Target, arsenate reductase from Aliicoccus persicus: MVKIYGYKKCSTCMKAKKFLSENNKDVTFIDMVEDRLDKDTISDVIAQSGEDIDSFFNTRGKKFKELELKDKLPAMSDDEKLDVLASDGMLIKRPITVSRDAVVIGFNENTYRETFKL

Starting nanobody, numbered sequentially along the chain: QVQLVESGGGLVQAGGSLRLSCAASESTLSSYVMGWFRQAPGPEREFVATINSKGSSAYYRNSVKGRFTISRDNAKNTVYLQMNNMKPEDTAVYYCAAKKPGPYGEDFAWEYWGQGTQVTVSS

The two are predicted to dock like this:
Amino acid sequence: MVKIYGYKKCSTCMKAKKFLSENNKDVTFIDMVEDRLDKDTISDVIAQSGEDIDSFFNTRGKKFKELELKDKLPAMSDDEKLDVLASDGMLIKRPITVSRDAVVIGFNENTYRETFKL
Amino acid sequence: QVQLVESGGGLVQAGGSLRLSCAASESTLSSYVMGWFRQAPGPEREFVATINSKGSSAYYRNSVKGRFTISRDNAKNTVYLQMNNMKPEDTAVYYCAAKKPGPYGEDFAWEYWGQGTQVTVSS
């Protein structure tokens, strides 16, 4: 059982879903742009990853640039960063794939094969 | 290869405190992101807390925020979980785990796991 947090209009997210489904994984797809994630869910995914919260920002995205977050993030607390991520799913890197033992940011076939033992 | 051994589990009354320790065999514990996970009677292991390799950032499952504190002593190759104001739902086998840092590396999975230590919270 794996969960994919993504956006149904994101081609990379849909490629990730298709790849895992074709490799016999039971996939639950969660559209975090259309069905905005609450702050607690985002916090749990980041905590489970063991990675820095900054790694989860979609820094190449239009919304990230509009909010001028490149210059603002260094001065923000983790709680403030969570509020920003919760405000708009377009600010979150996608896809994010979550299993019992791993949180994978982005889609890469080799990474998925190694991580999920495909 | 990293070997992880948990200790400090036991029986505690609700509202009480326990401190778990996780000793690592590797002198370079500072090279790893460390975490505590737990498995209650029932289906699924869940994360509890994680701490980056330097000990400068820690993250918690929402249900334990404000009650649990993860810390590390890299000189002693040890990671701790201080559990305060414990509740019956905290009853589980607690596991220490390690992974290499950074989402840019080859490993996104928690690679090394201890054998677990039982924590039981009576009502």

Every effect on binding described here is computed from a predicted structure of the complex, and neither structures nor effects are measured.

## Mutant 1

What happens when the starting nanobody takes K100R and F108N, both in CDR3?

Prediction: The mutant is a poorer predicted binder, so the starting design remains the incumbent. Originally, Lys100 only grazes the target's Glu51, while Phe108 packs against the target's Val103, Val104 and Thr111. The mutant has no reliable modelled pose. A small, polar asparagine probably suits that largely nonpolar patch badly, although K100R may contribute.

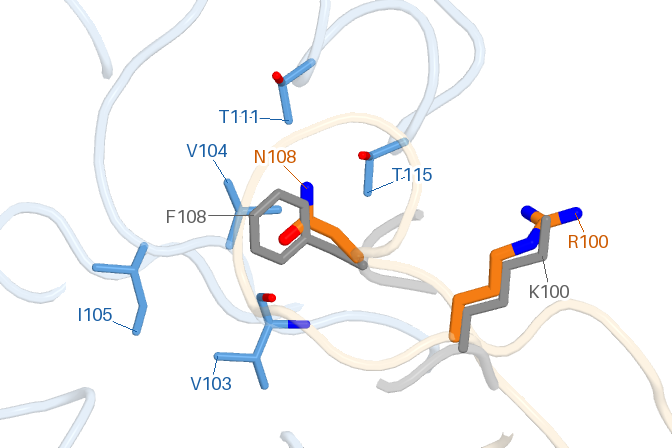
F108N and K100R near the target's Val103, Val104 and Thr111, with old side chains gray, new ones orange and target residues blue. These views use one predicted model apiece and draw its polar contacts as dashes; the discussion ignores those that don't recur across predictions.

## Mutant 2

How do the CDR3 replacements G102S and E106L affect the incumbent?

Prediction: This is expected to be a much stronger binder, and it becomes the incumbent. Ser102 keeps glycine's backbone hydrogen bond to the target's Glu51. Where Glu106 merely brushed the target's Glu114, Leu106 packs on the target's Ile105 and pairs with its backbone.

Nearby, the binder's Lys99 gains a hydrogen bond to the target's Ser49 backbone, and Asp107 engages the target's Thr111 and Thr115, while Phe108 leaves Val104 and Thr111. Leucine plausibly helps the loop settle along a hydrophobic strand, though neither replacement is tested alone.

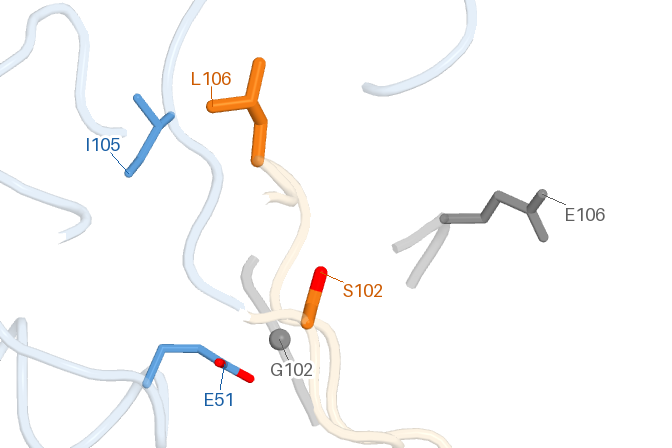
E106L and G102S beside the target's Glu51 and Ile105, with the old binder laid onto the new pose.

## Mutant 3

What follows from K99R and S102N, also in CDR3?

Prediction: A better predicted binder results, and both replacements carry forward. Arg99 preserves lysine's hydrogen bond to the target's Ser49 backbone and its salt bridge with Glu51, and adds packing on Glu51. Asn102 gives up serine's backbone bond to that glutamate.

Elsewhere, the binder's Tyr59 gains packing on the target's Gly50 and Lys65 bonds to the target's Ser43, while Phe108 loses contact with the target's Phe56. Arginine's broad, charged tip may cover Glu51 better, but the credit belongs to the pair.

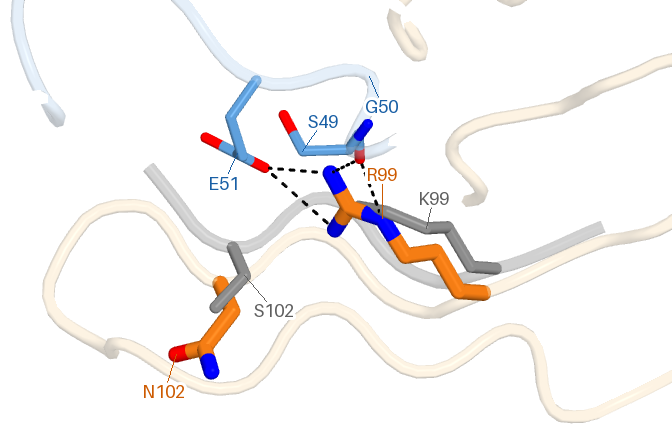
K99R and S102N with the target's Ser49, Gly50 and Glu51.

## Mutant 4

How does the incumbent respond to R99T and W110Y in CDR3?

Prediction: The mutant is expected to be a far weaker binder and is set aside. In the incumbent, Arg99 holds the target's Ser49 and Glu51, and Trp110 hydrogen-bonds to the backbones of the target's Gln48 and Asp101. No dependable pose emerges for the mutant. Threonine is short and cannot form a salt bridge, and tyrosine is smaller than tryptophan, so either could be responsible.

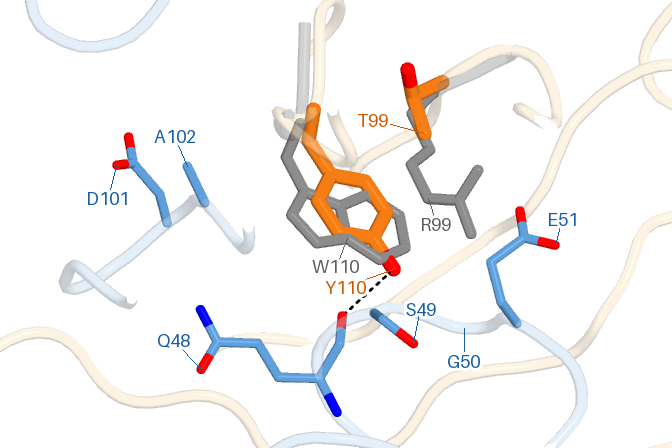
W110Y and R99T near the target's Gln48, Ser49, Glu51 and Asp101.

## Mutant 5

What is the effect of Y59F in CDR2 together with L106F in CDR3?

Prediction: This is a much poorer predicted binder, and the incumbent stays. Tyr59 packs on the target's Ala47, Gly50 and Glu51, whereas Phe59, lacking the hydroxyl, keeps only Ala47. Phe106 reproduces leucine's packing and backbone pairing with the target's Ile105. The visible loss is at position 59, which may prefer a polar tip near Glu51, though it seems small for so large a drop.

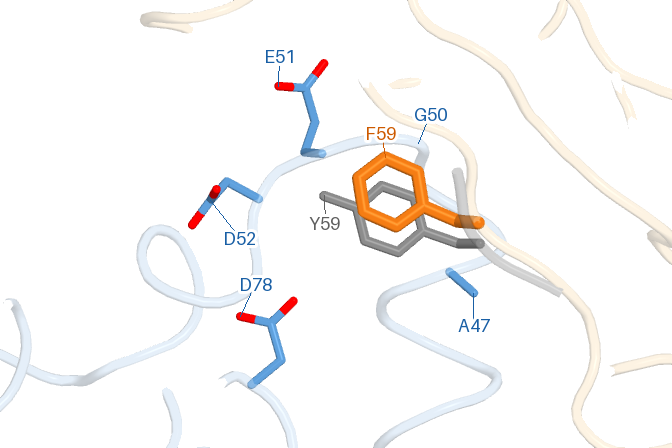
Y59F beside the target's Ala47, Gly50 and Glu51.

## Mutant 6

What if W110Y is paired with R99K in CDR3?

Prediction: A far weaker binder is expected, so neither replacement is kept. Lys99 retains the bonds to the target's Ser49 and Glu51 but loses arginine's packing. Tyr110 makes the same hydrogen bonds as tryptophan, to the target's Gln48 and Asp101.

Several peripheral contacts come and go, including the loss of the bond from the binder's Lys65 to the target's Ser43. Since lysine served at position 99 in mutant 2, suspicion falls on the smaller ring at 110, but the contacts do not settle it.

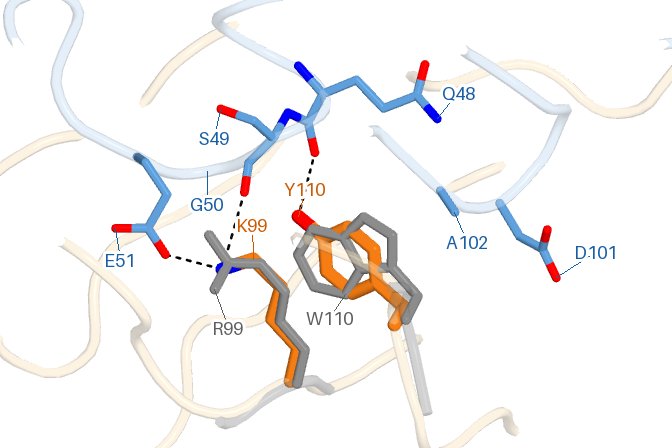
W110Y and R99K near the target's Gln48, Ser49, Glu51 and Asp101.

## Mutant 7

How does CDR3 respond to P103D and F108L?

Prediction: The result is a far poorer predicted binder, with no trustworthy pose, and the incumbent stands. The binder's Pro103 has no lasting target contact, but Phe108 packs on the target's Ser49, Glu51, Val103 and Ile105 and pairs with the Val103 backbone. Leucine may fill that site less well than a flat ring. Alternatively, aspartate may loosen the loop and add negative charge near an acidic surface.

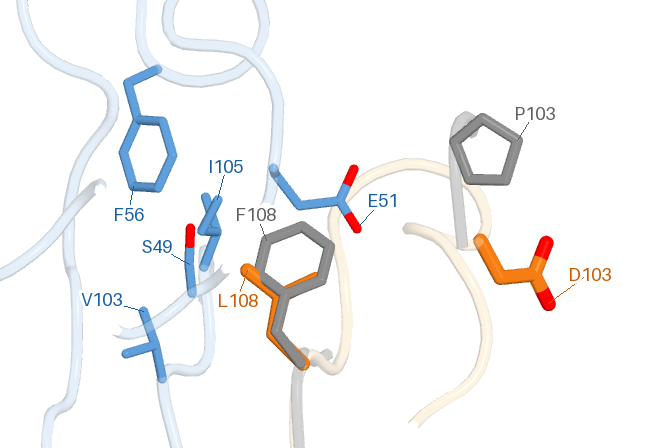
F108L and P103D near the target's Ser49, Glu51, Val103 and Ile105.

## Mutant 8

What do Y59R in CDR2 and Y104G in CDR3 do?

Prediction: This mutant is expected to be a stronger binder and takes over as the incumbent. Tyr59 packed on the target's Ala47, Gly50 and Glu51. Arg59 packs on Ile46 and Ala47, hydrogen-bonds to the Glu51 backbone and forms a salt bridge with the target's Asp78.

Neither tyrosine nor glycine at the binder's position 104 makes steady contact. Arginine's reach and charge suit this acidic edge, but glycine could equally help by letting the loop bend.

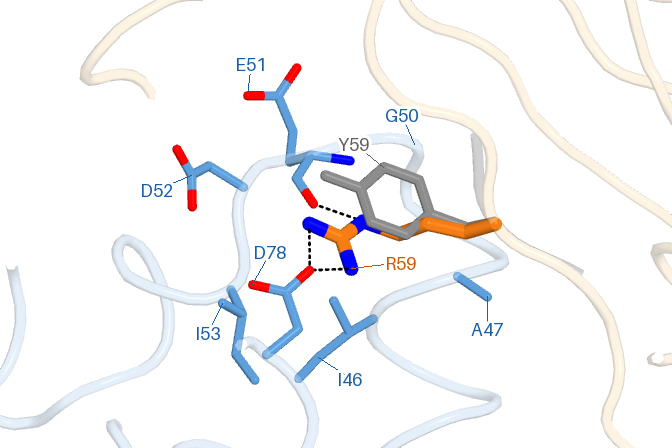
Y59R with the target's Ile46, Ala47, Glu51 and Asp78.

## Mutant 9

What comes of R59Y in CDR2 combined with N102G in CDR3?

Prediction: The mutant is a much poorer predicted binder and is dropped. Tyr59 returns to the target's Ala47, Gly50 and Glu51, giving up the Asp78 salt bridge and the backbone hydrogen bond. Asn102 only skimmed the target's Glu51, and Gly102 makes no steady contact. The lost bonds may matter, but so may a second new glycine, close to Gly104, that could leave the loop too flexible.

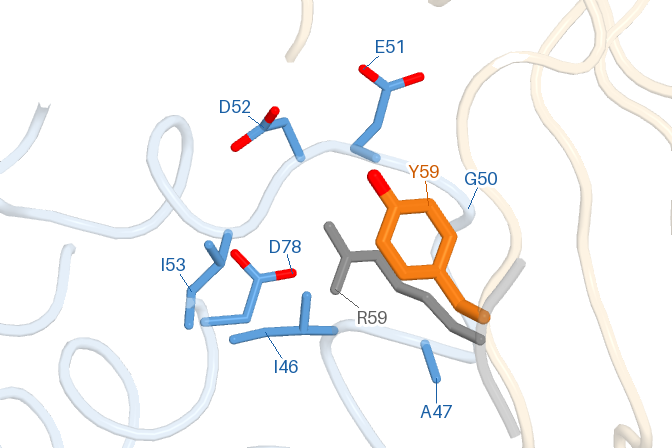
R59Y with the target's Ala47, Gly50, Glu51 and Asp78.

## Mutant 10

How does the incumbent fare with T50I in CDR2 and A109E in CDR3?

Prediction: It is expected to become a far weaker binder, so both replacements are discarded. Thr50 hydrogen-bonds to the target's Ala47 backbone and packs on Gln48 and Gly50, while Ala109 lightly touches the target's Asp101, Ala102 and Thr115. The mutant cannot be placed with confidence. Isoleucine has no hydroxyl to offer, and glutamate would put bulk and like charge near Asp101, so both are plausible causes.

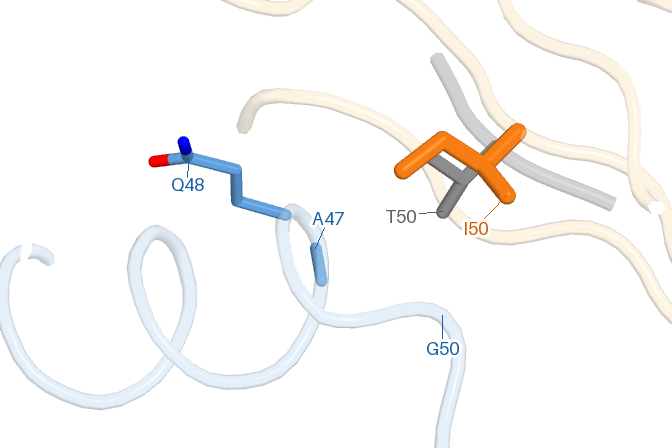
T50I beside the target's Ala47, Gln48 and Gly50.

## Mutant 11

What happens with R59F in CDR2 and L106F in CDR3?

Prediction: A poorer predicted binder results, leaving the incumbent in place. Phe59 packs on the target's Ala47 and Gly50, but its ring can replace neither arginine's hydrogen bond to Glu51 nor its salt bridge with Asp78. Phe106 again matches leucine's contacts with the target's Ile105. As in mutant 5, the contacts point toward position 59 without clearing L106F.

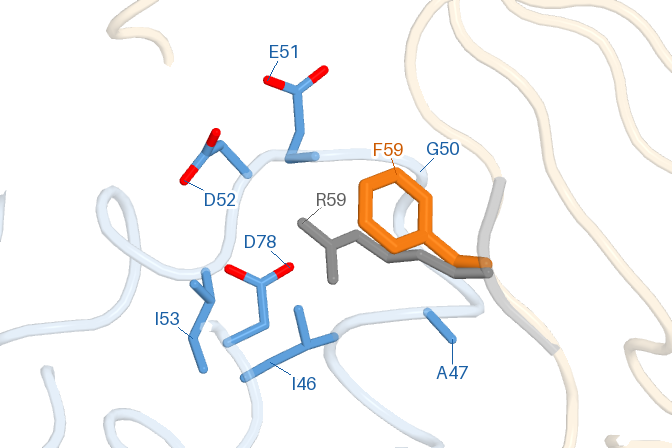
R59F with the target's Ala47, Gly50, Glu51 and Asp78.

## Mutant 12

What is the effect of two methionines in CDR3, R99M and F108M?

Prediction: This is expected to be a much weaker binder and is not carried forward. Met99 loses arginine's hydrogen bond and salt bridge, and only grazes the target's Ser49 and Gly50. Met108 keeps phenylalanine's contacts. The binder's Thr50 also slips off the target's Gly50, while Asn62 gains a bond to the target's Asp40. Losing the positive charge beside Glu51 is the likelier cause, though methionine may also pack less snugly than a ring.

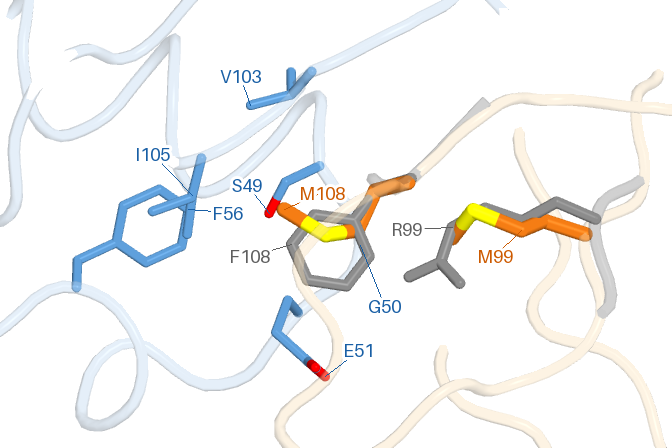
F108M and R99M near the target's Ser49, Glu51, Val103 and Ile105.

## Mutant 13

How do K54S and R59Y, both in CDR2, compare with the incumbent?

Prediction: The mutant is a comparable predicted binder, and the incumbent is retained. The binder's position 54 has no steady target contact before or after. Tyr59 packs on the target's Ala47 and Gly50 without arginine's polar bonds. Unless K54S compensates, the Asp78 salt bridge is dispensable, which suggests that N102G drives the loss in mutant 9 and that Y104G contributes to the gain in mutant 8.

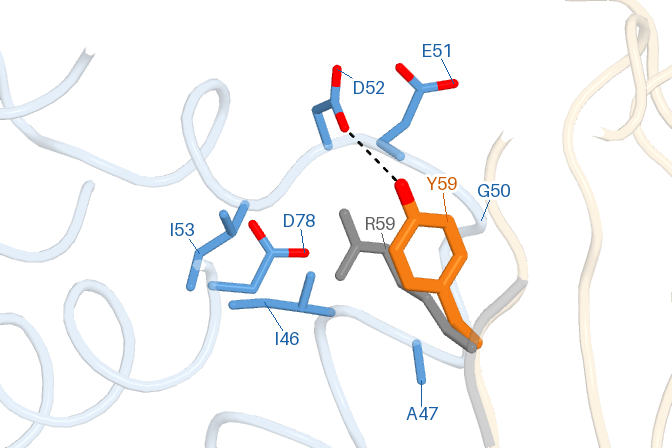
R59Y beside the target's Ala47, Gly50 and Asp78.

## Mutant 14

What follows from R59P in CDR2 and L106D in CDR3?

Prediction: The pair is expected to give a weaker binder, and the incumbent holds. Of arginine's partners on the target, Pro59 keeps only Ala47. Asp106 still packs on the target's Ile105 and pairs with its backbone, a bond that needs no particular side chain. Proline may distort the binder's strand, and a carboxylate is probably a poor neighbor for isoleucine.

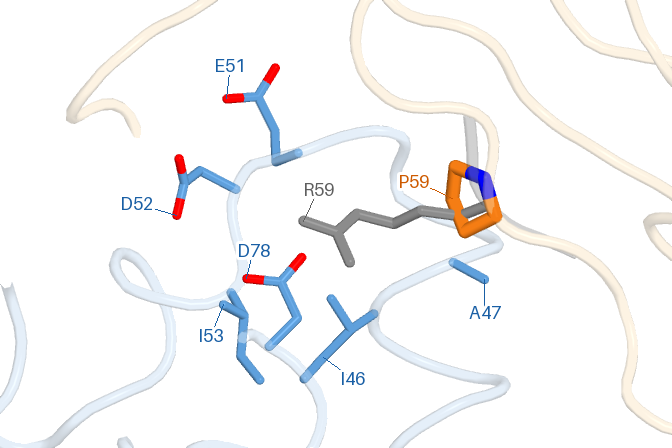
R59P with the target's Ile46, Ala47, Glu51 and Asp78.

## Mutant 15

What do the adjacent CDR3 replacements L106F and D107A do?

Prediction: This is about as good a predicted binder as the incumbent, which stays. Phe106 preserves leucine's contacts with the target's Ile105. Ala107 gives up aspartate's packing on the target's Thr111 and Thr115 and its hydrogen bond to Thr115, and the binder's Phe108 stops packing on the target's Val103. Unless the replacements offset each other, both are tolerated, making Phe59 the likelier problem in mutants 5 and 11.

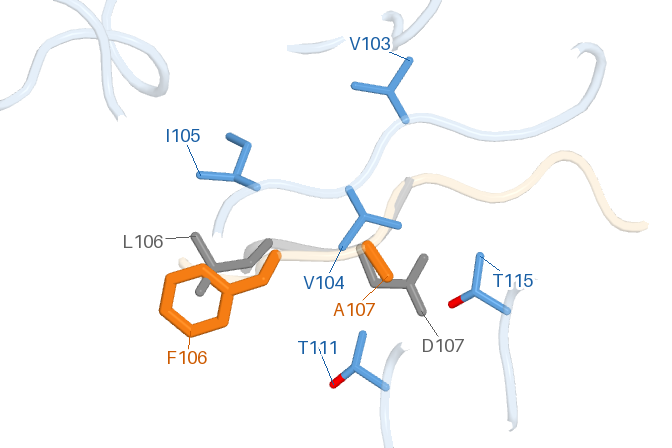
D107A and L106F near the target's Val103, Ile105, Thr111 and Thr115.

## What the target wants

The best design is mutant 8, a far better predicted binder than the start, with a confidently modelled interface. It carries Y59R, K99R, G102N, Y104G and E106L.

Its sequence: QVQLVESGGGLVQAGGSLRLSCAASESTLSSYVMGWFRQAPGPEREFVATINSKGSSARYRNSVKGRFTISRDNAKNTVYLQMNNMKPEDTAVYYCAARKPNPGGLDFAWEYWGQGTQVTVSS

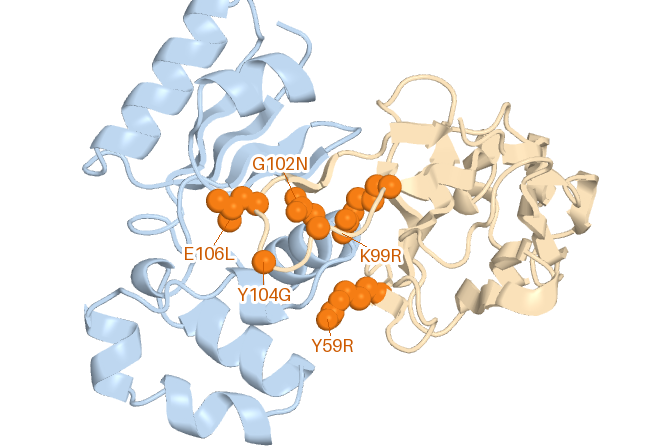
The whole final complex, with the target pale blue, the binder pale orange and side chains that differ from the start as orange spheres.

The predictions favor a CDR3 that bridges the target's Gln48–Glu51 stretch and its Asp101–Ile105 segment. That means a positive side chain at binder position 99, probably best arginine, facing Glu51, and a hydrophobic one at 106, leucine or perhaps phenylalanine, against Ile105. They also favor keeping Phe108, Trp110 and Asn102, although each is only ever changed alongside another residue. Asp107 appears dispensable.

In CDR2, the predictions favor Thr50 for its bond to the target's Ala47 backbone, and a large, polar-tipped arginine or tyrosine at 59. The framework adds contacts that no mutant tests directly, including Arg45 with the target's Asp101 and Phe47 with its Asp44, Ala47 and Gln48.

With the same caution about paired replacements, the predictions disfavor a neutral residue at 99, smaller side chains at 108 or 110, glycine at 102, isoleucine at 50, phenylalanine or proline at 59, and acidic residues at 103, 106 or 109.